A binding site that mixes oily and charged groups poses a double chemical problem: a partner must cover the hydrocarbon while giving each polar group something in exchange for the water it loses. Our target, an HPt domain-containing protein, presents such a surface, largely on helices, to a 68-residue minibinder.

The target sequence: MFSSGSSEVNEDSDPSHPGSVDDSTGLPVVPLAEHPILDLAEFQLLEDQVDNPLIARTFAGDFAKLWVKRYEILATAVERGDVAAALNAVLSLRTSSIMVGGVRLAVLAAQLEERIRKSELREARPLLKEVAECGHLTVQELKDSYVLRND

The starting binder: PTEEQVEKVRRIVMEYAKKLRYRSFEEWRNHFINQVREVSKMLGIEDPEEVVRRLAPRFRELWKEYQQ

This is the structural model for those sequences.
Amino acid sequence: MFSSGSSEVNEDSDPSHPGSVDDSTGLPVVPLAEHPILDLAEFQLLEDQVDNPLIARTFAGDFAKLWVKRYEILATAVERGDVAAALNAVLSLRTSSIMVGGVRLAVLAAQLEERIRKSELREARPLLKEVAECGHLTVQELKDSYVLRND
Amino acid sequence: PTEEQVEKVRRIVMEYAKKLRYRSFEEWRNHFINQVREVSKMLGIEDPEEVVRRLAPRFRELWKEYQQ
């Protein structure tokens, strides 16, 4: 019973219901701050997929190096009202965040994606600030973990 | 790139696609192409565009597979 794929968790869904899972992220429905910045079990899934921890760590290093540019591409697309470019950028952010274990960033990206799909650019701007801040924290935790720590 | 490398890229990209939702073939295809480029680069494949080109004939098949 993976899910009734056409079943919508309506806007009336009670987010305080214990044990709920968000179909768009596969993560628990909890306040944003209760998601860890970095989930190393999720990063381990990438390591398993590529069969080489060095490849996965290099990817995470590239994520950290290119974070500012990735954010700028997303923010620019949102600011100019380019919904197609913004959607492509935010979907890329969701995938890259999941791959490095940045689960809080992935949740934020999913919230931003919803605003982009509805062309609600005014509501997207505060989320962009949160994405920028969370992306910075994600990069710092990657650097402080075994993923990128230089020891 | 070898057939083994192309298949590995396809498998990884399709696995992570399960965690997203797409409203159309065009939306899925655009993101799939971007992800093929990123994963090819991650795996050290020198010509990610060649991987895209080799997977392009299968886009409709892969879209149907994703929808299942």

Nothing here is measured: the structures are computed, and every verdict on binding is inferred from them. Each mutant is made from the best design so far and compared with it. Replacements are always in the binder.

The first mutant combines Tyr16Phe and Leu43Tyr. Tyr16, in helix 1, lies against the target's Leu46, Ile98 and Met99, and Leu43, in helix 2, against its Val50. The mutant ranks far worse. Phe16 keeps the same partners, but Tyr43 meets the target's Ile55 instead, and binder Lys8 and Met42 also lose Val50. Either the bulk at 43 or the missing hydroxyl at 16 could be responsible.

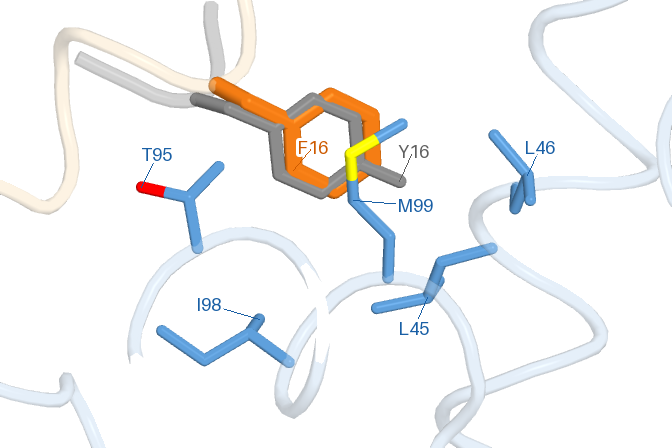
Tyr16Phe near the target's Leu46, Ile98 and Met99, with the old side chain gray, the new one orange and target residues blue. The close-ups each come from a single predicted structure, whose polar contacts are dashed; only those that persist from model to model count as bonds in the text.

Tyr16Met comes with Lys19Gln. Beside the tyrosine's hydrophobic contacts, Lys19 pairs with the target's Glu42 and leans on its Ile98. This design scores far below the start. Met16 reaches only the target's Thr95 and Met99, and Gln19 retains just a backbone hydrogen bond to its Arg94. Uncovering Leu46 and Ile98 and losing a salt bridge are both plausible costs.

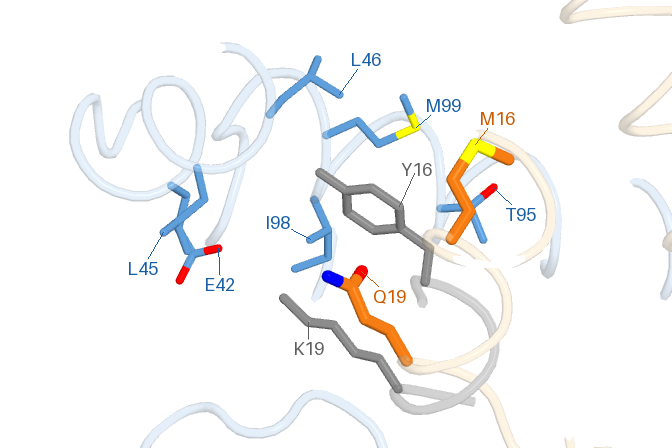
Tyr16Met and Lys19Gln with the target's Glu42, Leu46, Thr95, Ile98 and Met99.

Arg23Glu alters a loop residue that rests against the target's Arg117, positive beside positive. It ranks better and becomes the best design so far. Glu23 keeps the contact and forms a salt bridge. The likely benefit is relief of the repulsion between two arginines.

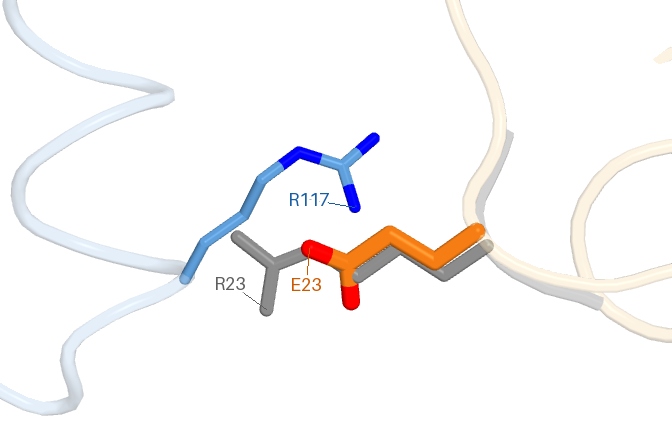
Arg23Glu beside the target's Arg117.

Gln35Arg and Leu43Ile both fall in helix 2, where Gln35 touches the target's Thr95 and Leu43 its Val50 and Ile55. By the score, the mutant is far inferior. Arg35 adds a hydrogen bond to the target's Ser96, but Ile43 leaves Val50 and only grazes Ile55. Branching nearer the backbone may spoil the fit, though the arginine could also contribute.

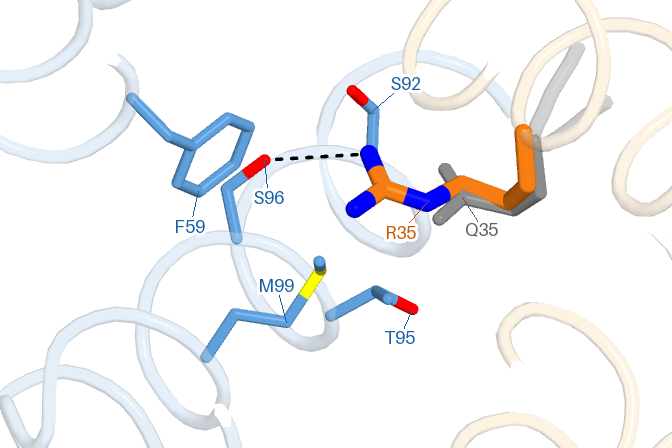
Gln35Arg near the target's Ser92, Thr95 and Ser96.

Now take Lys8Phe with Glu27Asn. Lys8, in helix 1, touches the target's Val50, hydrogen-bonds to its backbone and pairs with Asp51; Glu27, in helix 2, contacts the target's Leu87 and pairs with Arg117. The result ranks far worse. Phe8 keeps only the nonpolar contact, and Asn27 has no stable partner. Losing charge pairs in two places probably hurts.

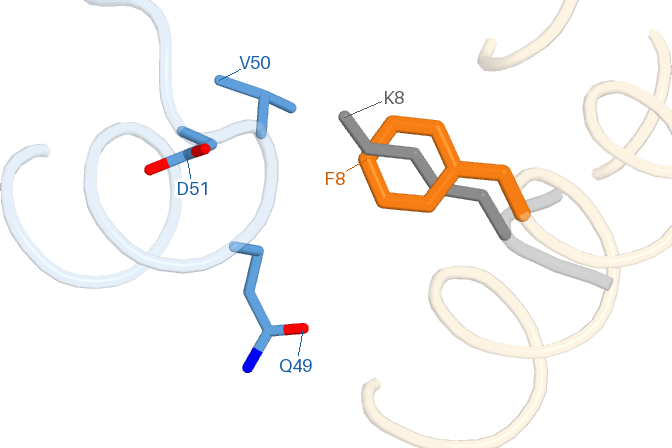
Lys8Phe by the target's Gln49, Val50 and Asp51.

Lys8Arg changes the same lysine, alongside Tyr22Gln in the loop, where the tyrosine brushes the target's Leu91 and Arg117. This mutant scores far below the best design so far. Arg8 retains only the hydrogen bond to Val50, Gln22 skims the target's Arg94, and binder Glu23 loses Arg117. Perhaps the tyrosine supports the loop, or arginine fits position 8 poorly despite its charge.

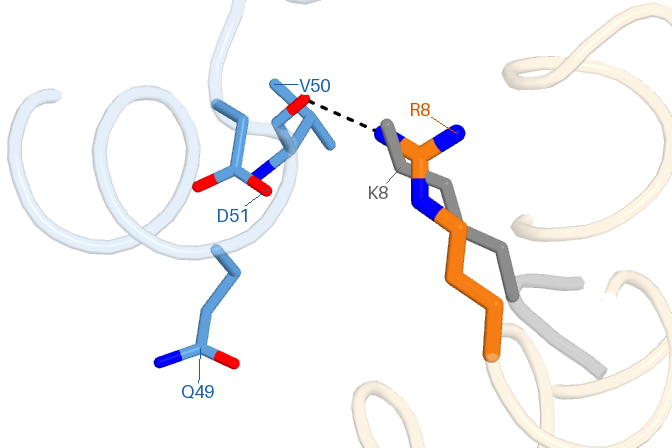
Lys8Arg by the target's Gln49, Val50 and Asp51.

In Arg21Met with His31Val, the loop arginine's backbone bonds to the target's Arg117, while the helix 2 histidine lies on the target's Leu91 and hydrogen-bonds to its backbone and to Thr95. The pair is far inferior by the score. Met21 turns to the target's Asp23, and Val31 merely touches Leu91. Valine's side chain cannot make histidine's hydrogen bonds, a likely part of the loss.

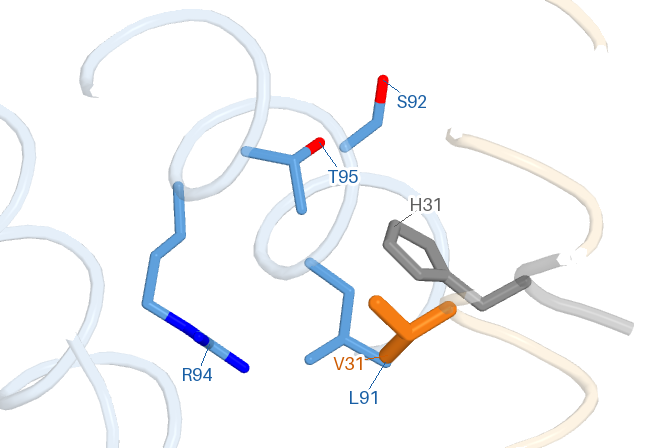
His31Val near the target's Leu91 and Thr95.

Tyr16Ile and Glu23Asp shorten the side chains that reach the target's hydrophobic patch and Arg117, respectively. The mutant ranks far worse. Ile16 holds only the target's Met99, binder Asp23 has no lasting contact, and the binder shifts, bringing its Glu27 near the like-charged target Glu113. Isoleucine probably cannot span the patch, although its effect is not isolated.

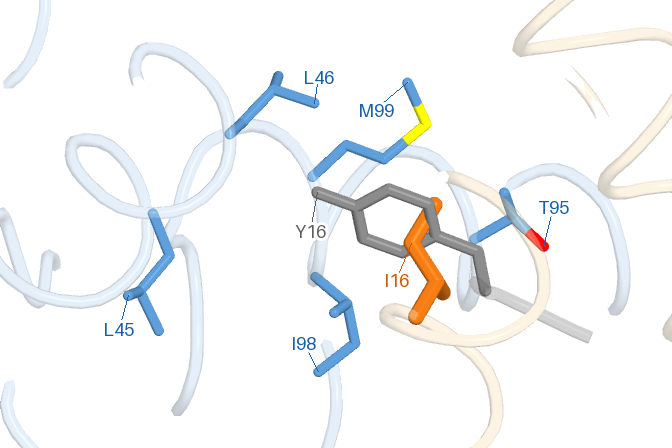
Tyr16Ile near the target's Leu46, Ile98 and Met99.

Glu46Lys reverses a charge on a binder loop residue with no persistent target contact. The ranking hardly moves, and the replacement is not kept. The lysine finds no partner either, so the target presumably feels little of this charge.

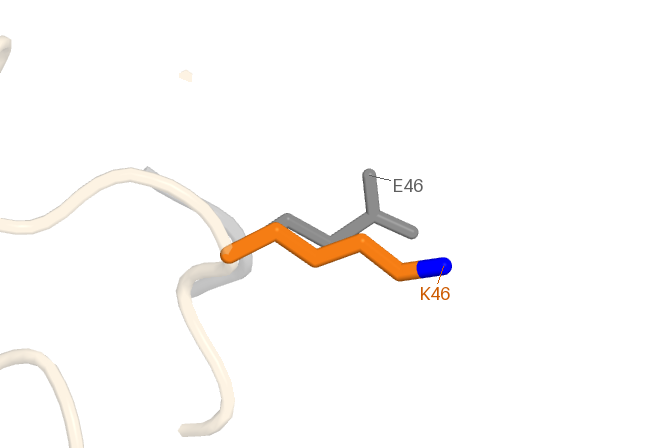
Glu46Lys, with no target residue close enough to draw.

Arg11Ser replaces a helix 1 residue that hydrogen-bonds to both the side chain and backbone of the target's Gln49. It scores about level, so Arg11 stays. Ser11 makes no regular contact, while binder Lys8 switches from the target's Val50 to the Gln49 backbone. That switch may compensate, or the original bonds may be worth little over bonds to water.

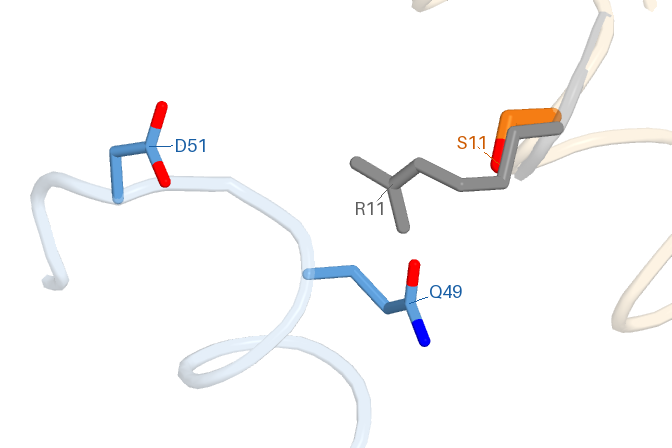
Arg11Ser near the target's Gln49 and Asp51.

Glu15Phe is paired with Asn34Asp. Glu15, in helix 1, only grazes the target's Gln49, and Asn34, in helix 2, has no settled partner. The mutant is superior by the score, and both replacements join Glu23 in the best design so far. Phe15 lies against Gln49, Asp34 brushes the target's Asn88, and binder Ile12 gains the target's Val50. A ring covering more surface is an appealing explanation, but neither replacement is tested alone.

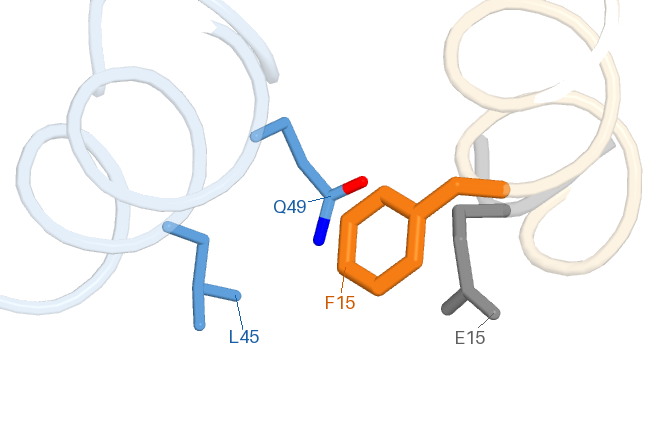
Glu15Phe near the target's Leu45 and Gln49.

Consider Leu20Phe with Asp34Glu. The loop leucine sits against the target's Leu91 and Arg94, while the aspartate just reaches Asn88. This combination ranks far worse. Glu34 remains marginal, but Phe20 trades Leu91 for the target's Ile98, and binder Arg21 and Glu23 both lose Arg117. The larger ring may displace the loop.

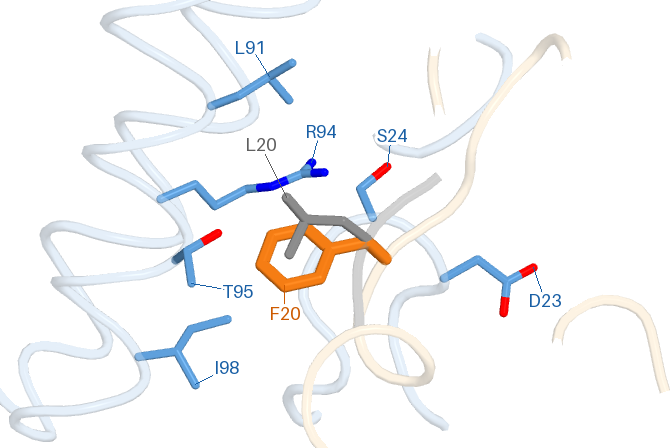
Leu20Phe among the target's Leu91, Arg94 and Ile98.

Glu23Ala removes the glutamate that pairs with the target's Arg117. The mutant scores about the same, and Glu23 is retained. Ala23 scarcely reaches the arginine, so the salt bridge seems dispensable. The earlier gain at this position probably came mostly from removing a positive charge.

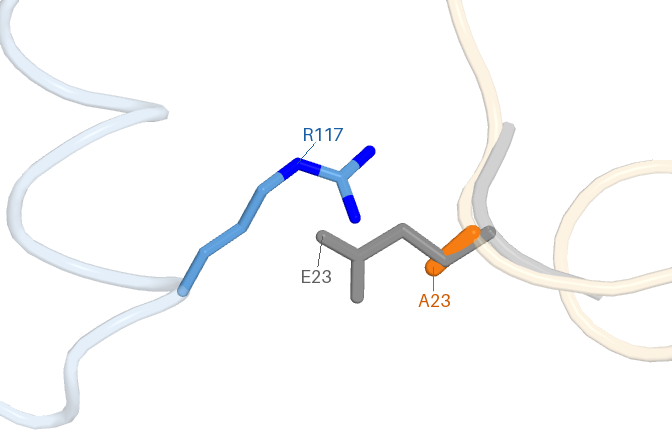
Glu23Ala beside the target's Arg117.

Gln5Glu, in helix 1, is tried with Glu46Lys; neither original residue has a steady hold on the target. The ranking is essentially unchanged, and neither is adopted. Both new side chains also lack partners, as expected outside an interface.

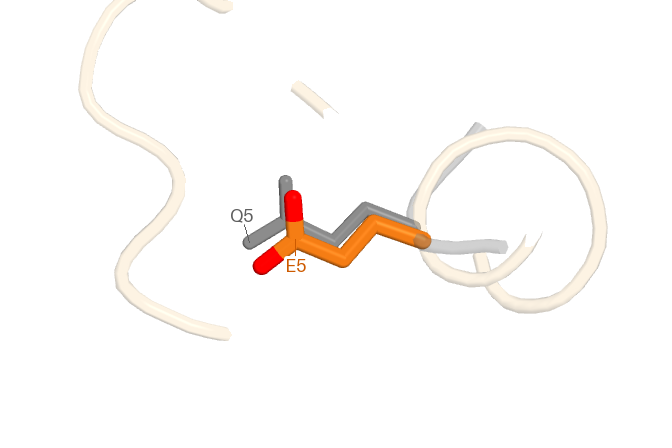
Gln5Glu, with no target residue near enough to show.

Gln35Glu puts a charge on the residue touching the target's Thr95. It ranks about even and is set aside. Glu35 keeps that contact, probably because its shape is so similar, though binder Leu20 and Met42 lose the target's Leu91 and Met99, respectively.

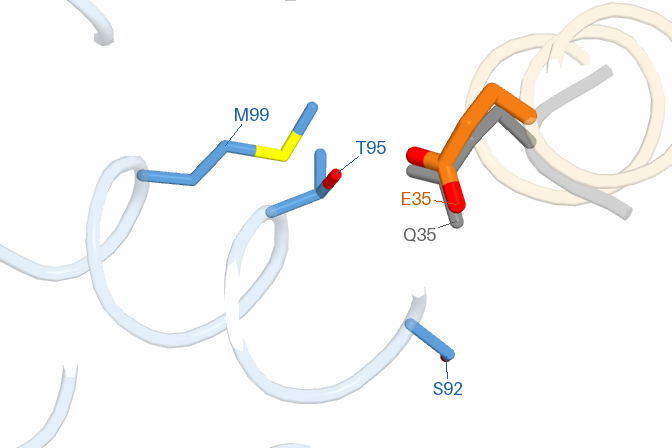
Gln35Glu near the target's Ser92, Thr95 and Met99.

Leu20Lys with Gln35Met changes the residues on the target's Leu91 and Arg94 and on its Thr95. The mutant scores far below the best design so far. Met35 still touches Thr95, but Lys20 keeps only Arg94, and binder Lys8 and Ile12 lose the target's Val50. A positive side chain beside an arginine, in place of a hydrophobic one, is a reasonable suspect.

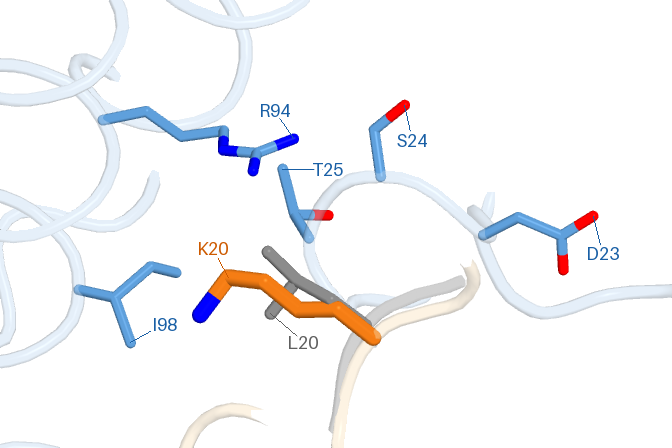
Leu20Lys near the target's Arg94 and Ile98, with the old binder laid onto the new pose.

Gln67Lys changes a helix 3 residue with no consistent target contact. It ranks neither clearly better nor worse and is not carried forward. Lys67 is likewise unengaged, which presumably explains the indifference.

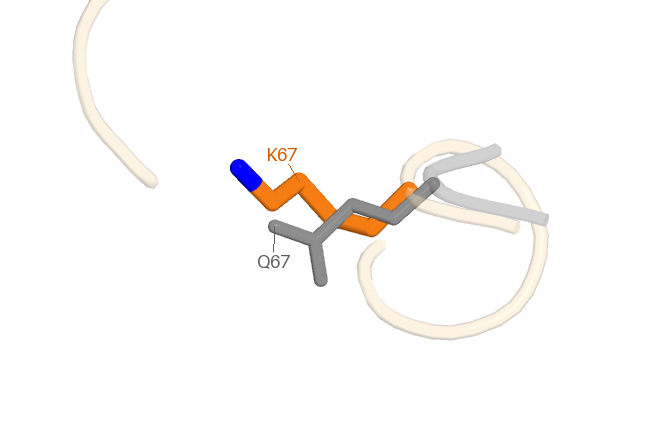
Gln67Lys, with no target residue within drawing range.

The best design overall carries Glu15Phe, Arg23Glu and Asn34Asp. It ranks far better than the start, and its interface is predicted with confidence.

Its sequence: PTEEQVEKVRRIVMFYAKKLRYESFEEWRNHFIDQVREVSKMLGIEDPEEVVRRLAPRFRELWKEYQQ

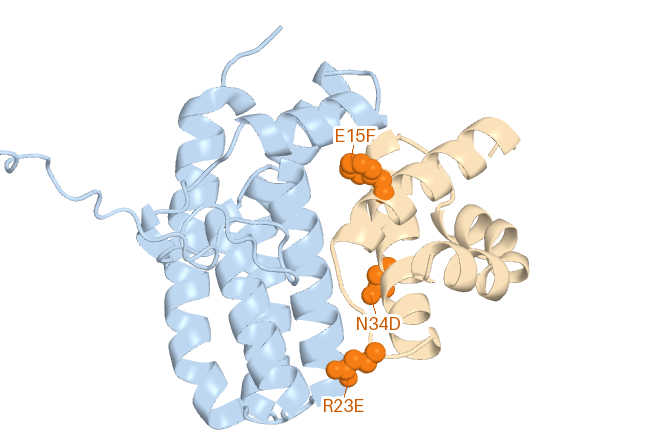
The final complex, with the target pale blue, the binder pale orange and side chains that differ from the start as orange spheres.

The predictions favor a binder that covers the target's hydrophobic patch with well-fitted side chains: Tyr16 on Leu46, Ile98 and Met99, with Ile12, Met42 and Leu43 around Val50. Leucine suits binder position 20, against the target's Leu91 and Arg94, and an aromatic ring at 15 appears welcome on its Gln49. Polar support comes from binder Lys8 at the target's Val50 backbone, His31 at Leu91 and Thr95, Glu27 at Arg117, and Glu38, never varied, at Arg70 and Ser96.

They most clearly disfavor arginine at binder position 23, facing the target's Arg117; glutamate and alanine serve about equally there. Every mutant altering binder position 8, 16, 20, 27, 31 or 43 ranks far worse, so those side chains are best preserved, although each was changed only alongside another. Positions 5, 11, 46 and 67 tolerate the replacements tried, and 35 accepts glutamate, without predicted gain.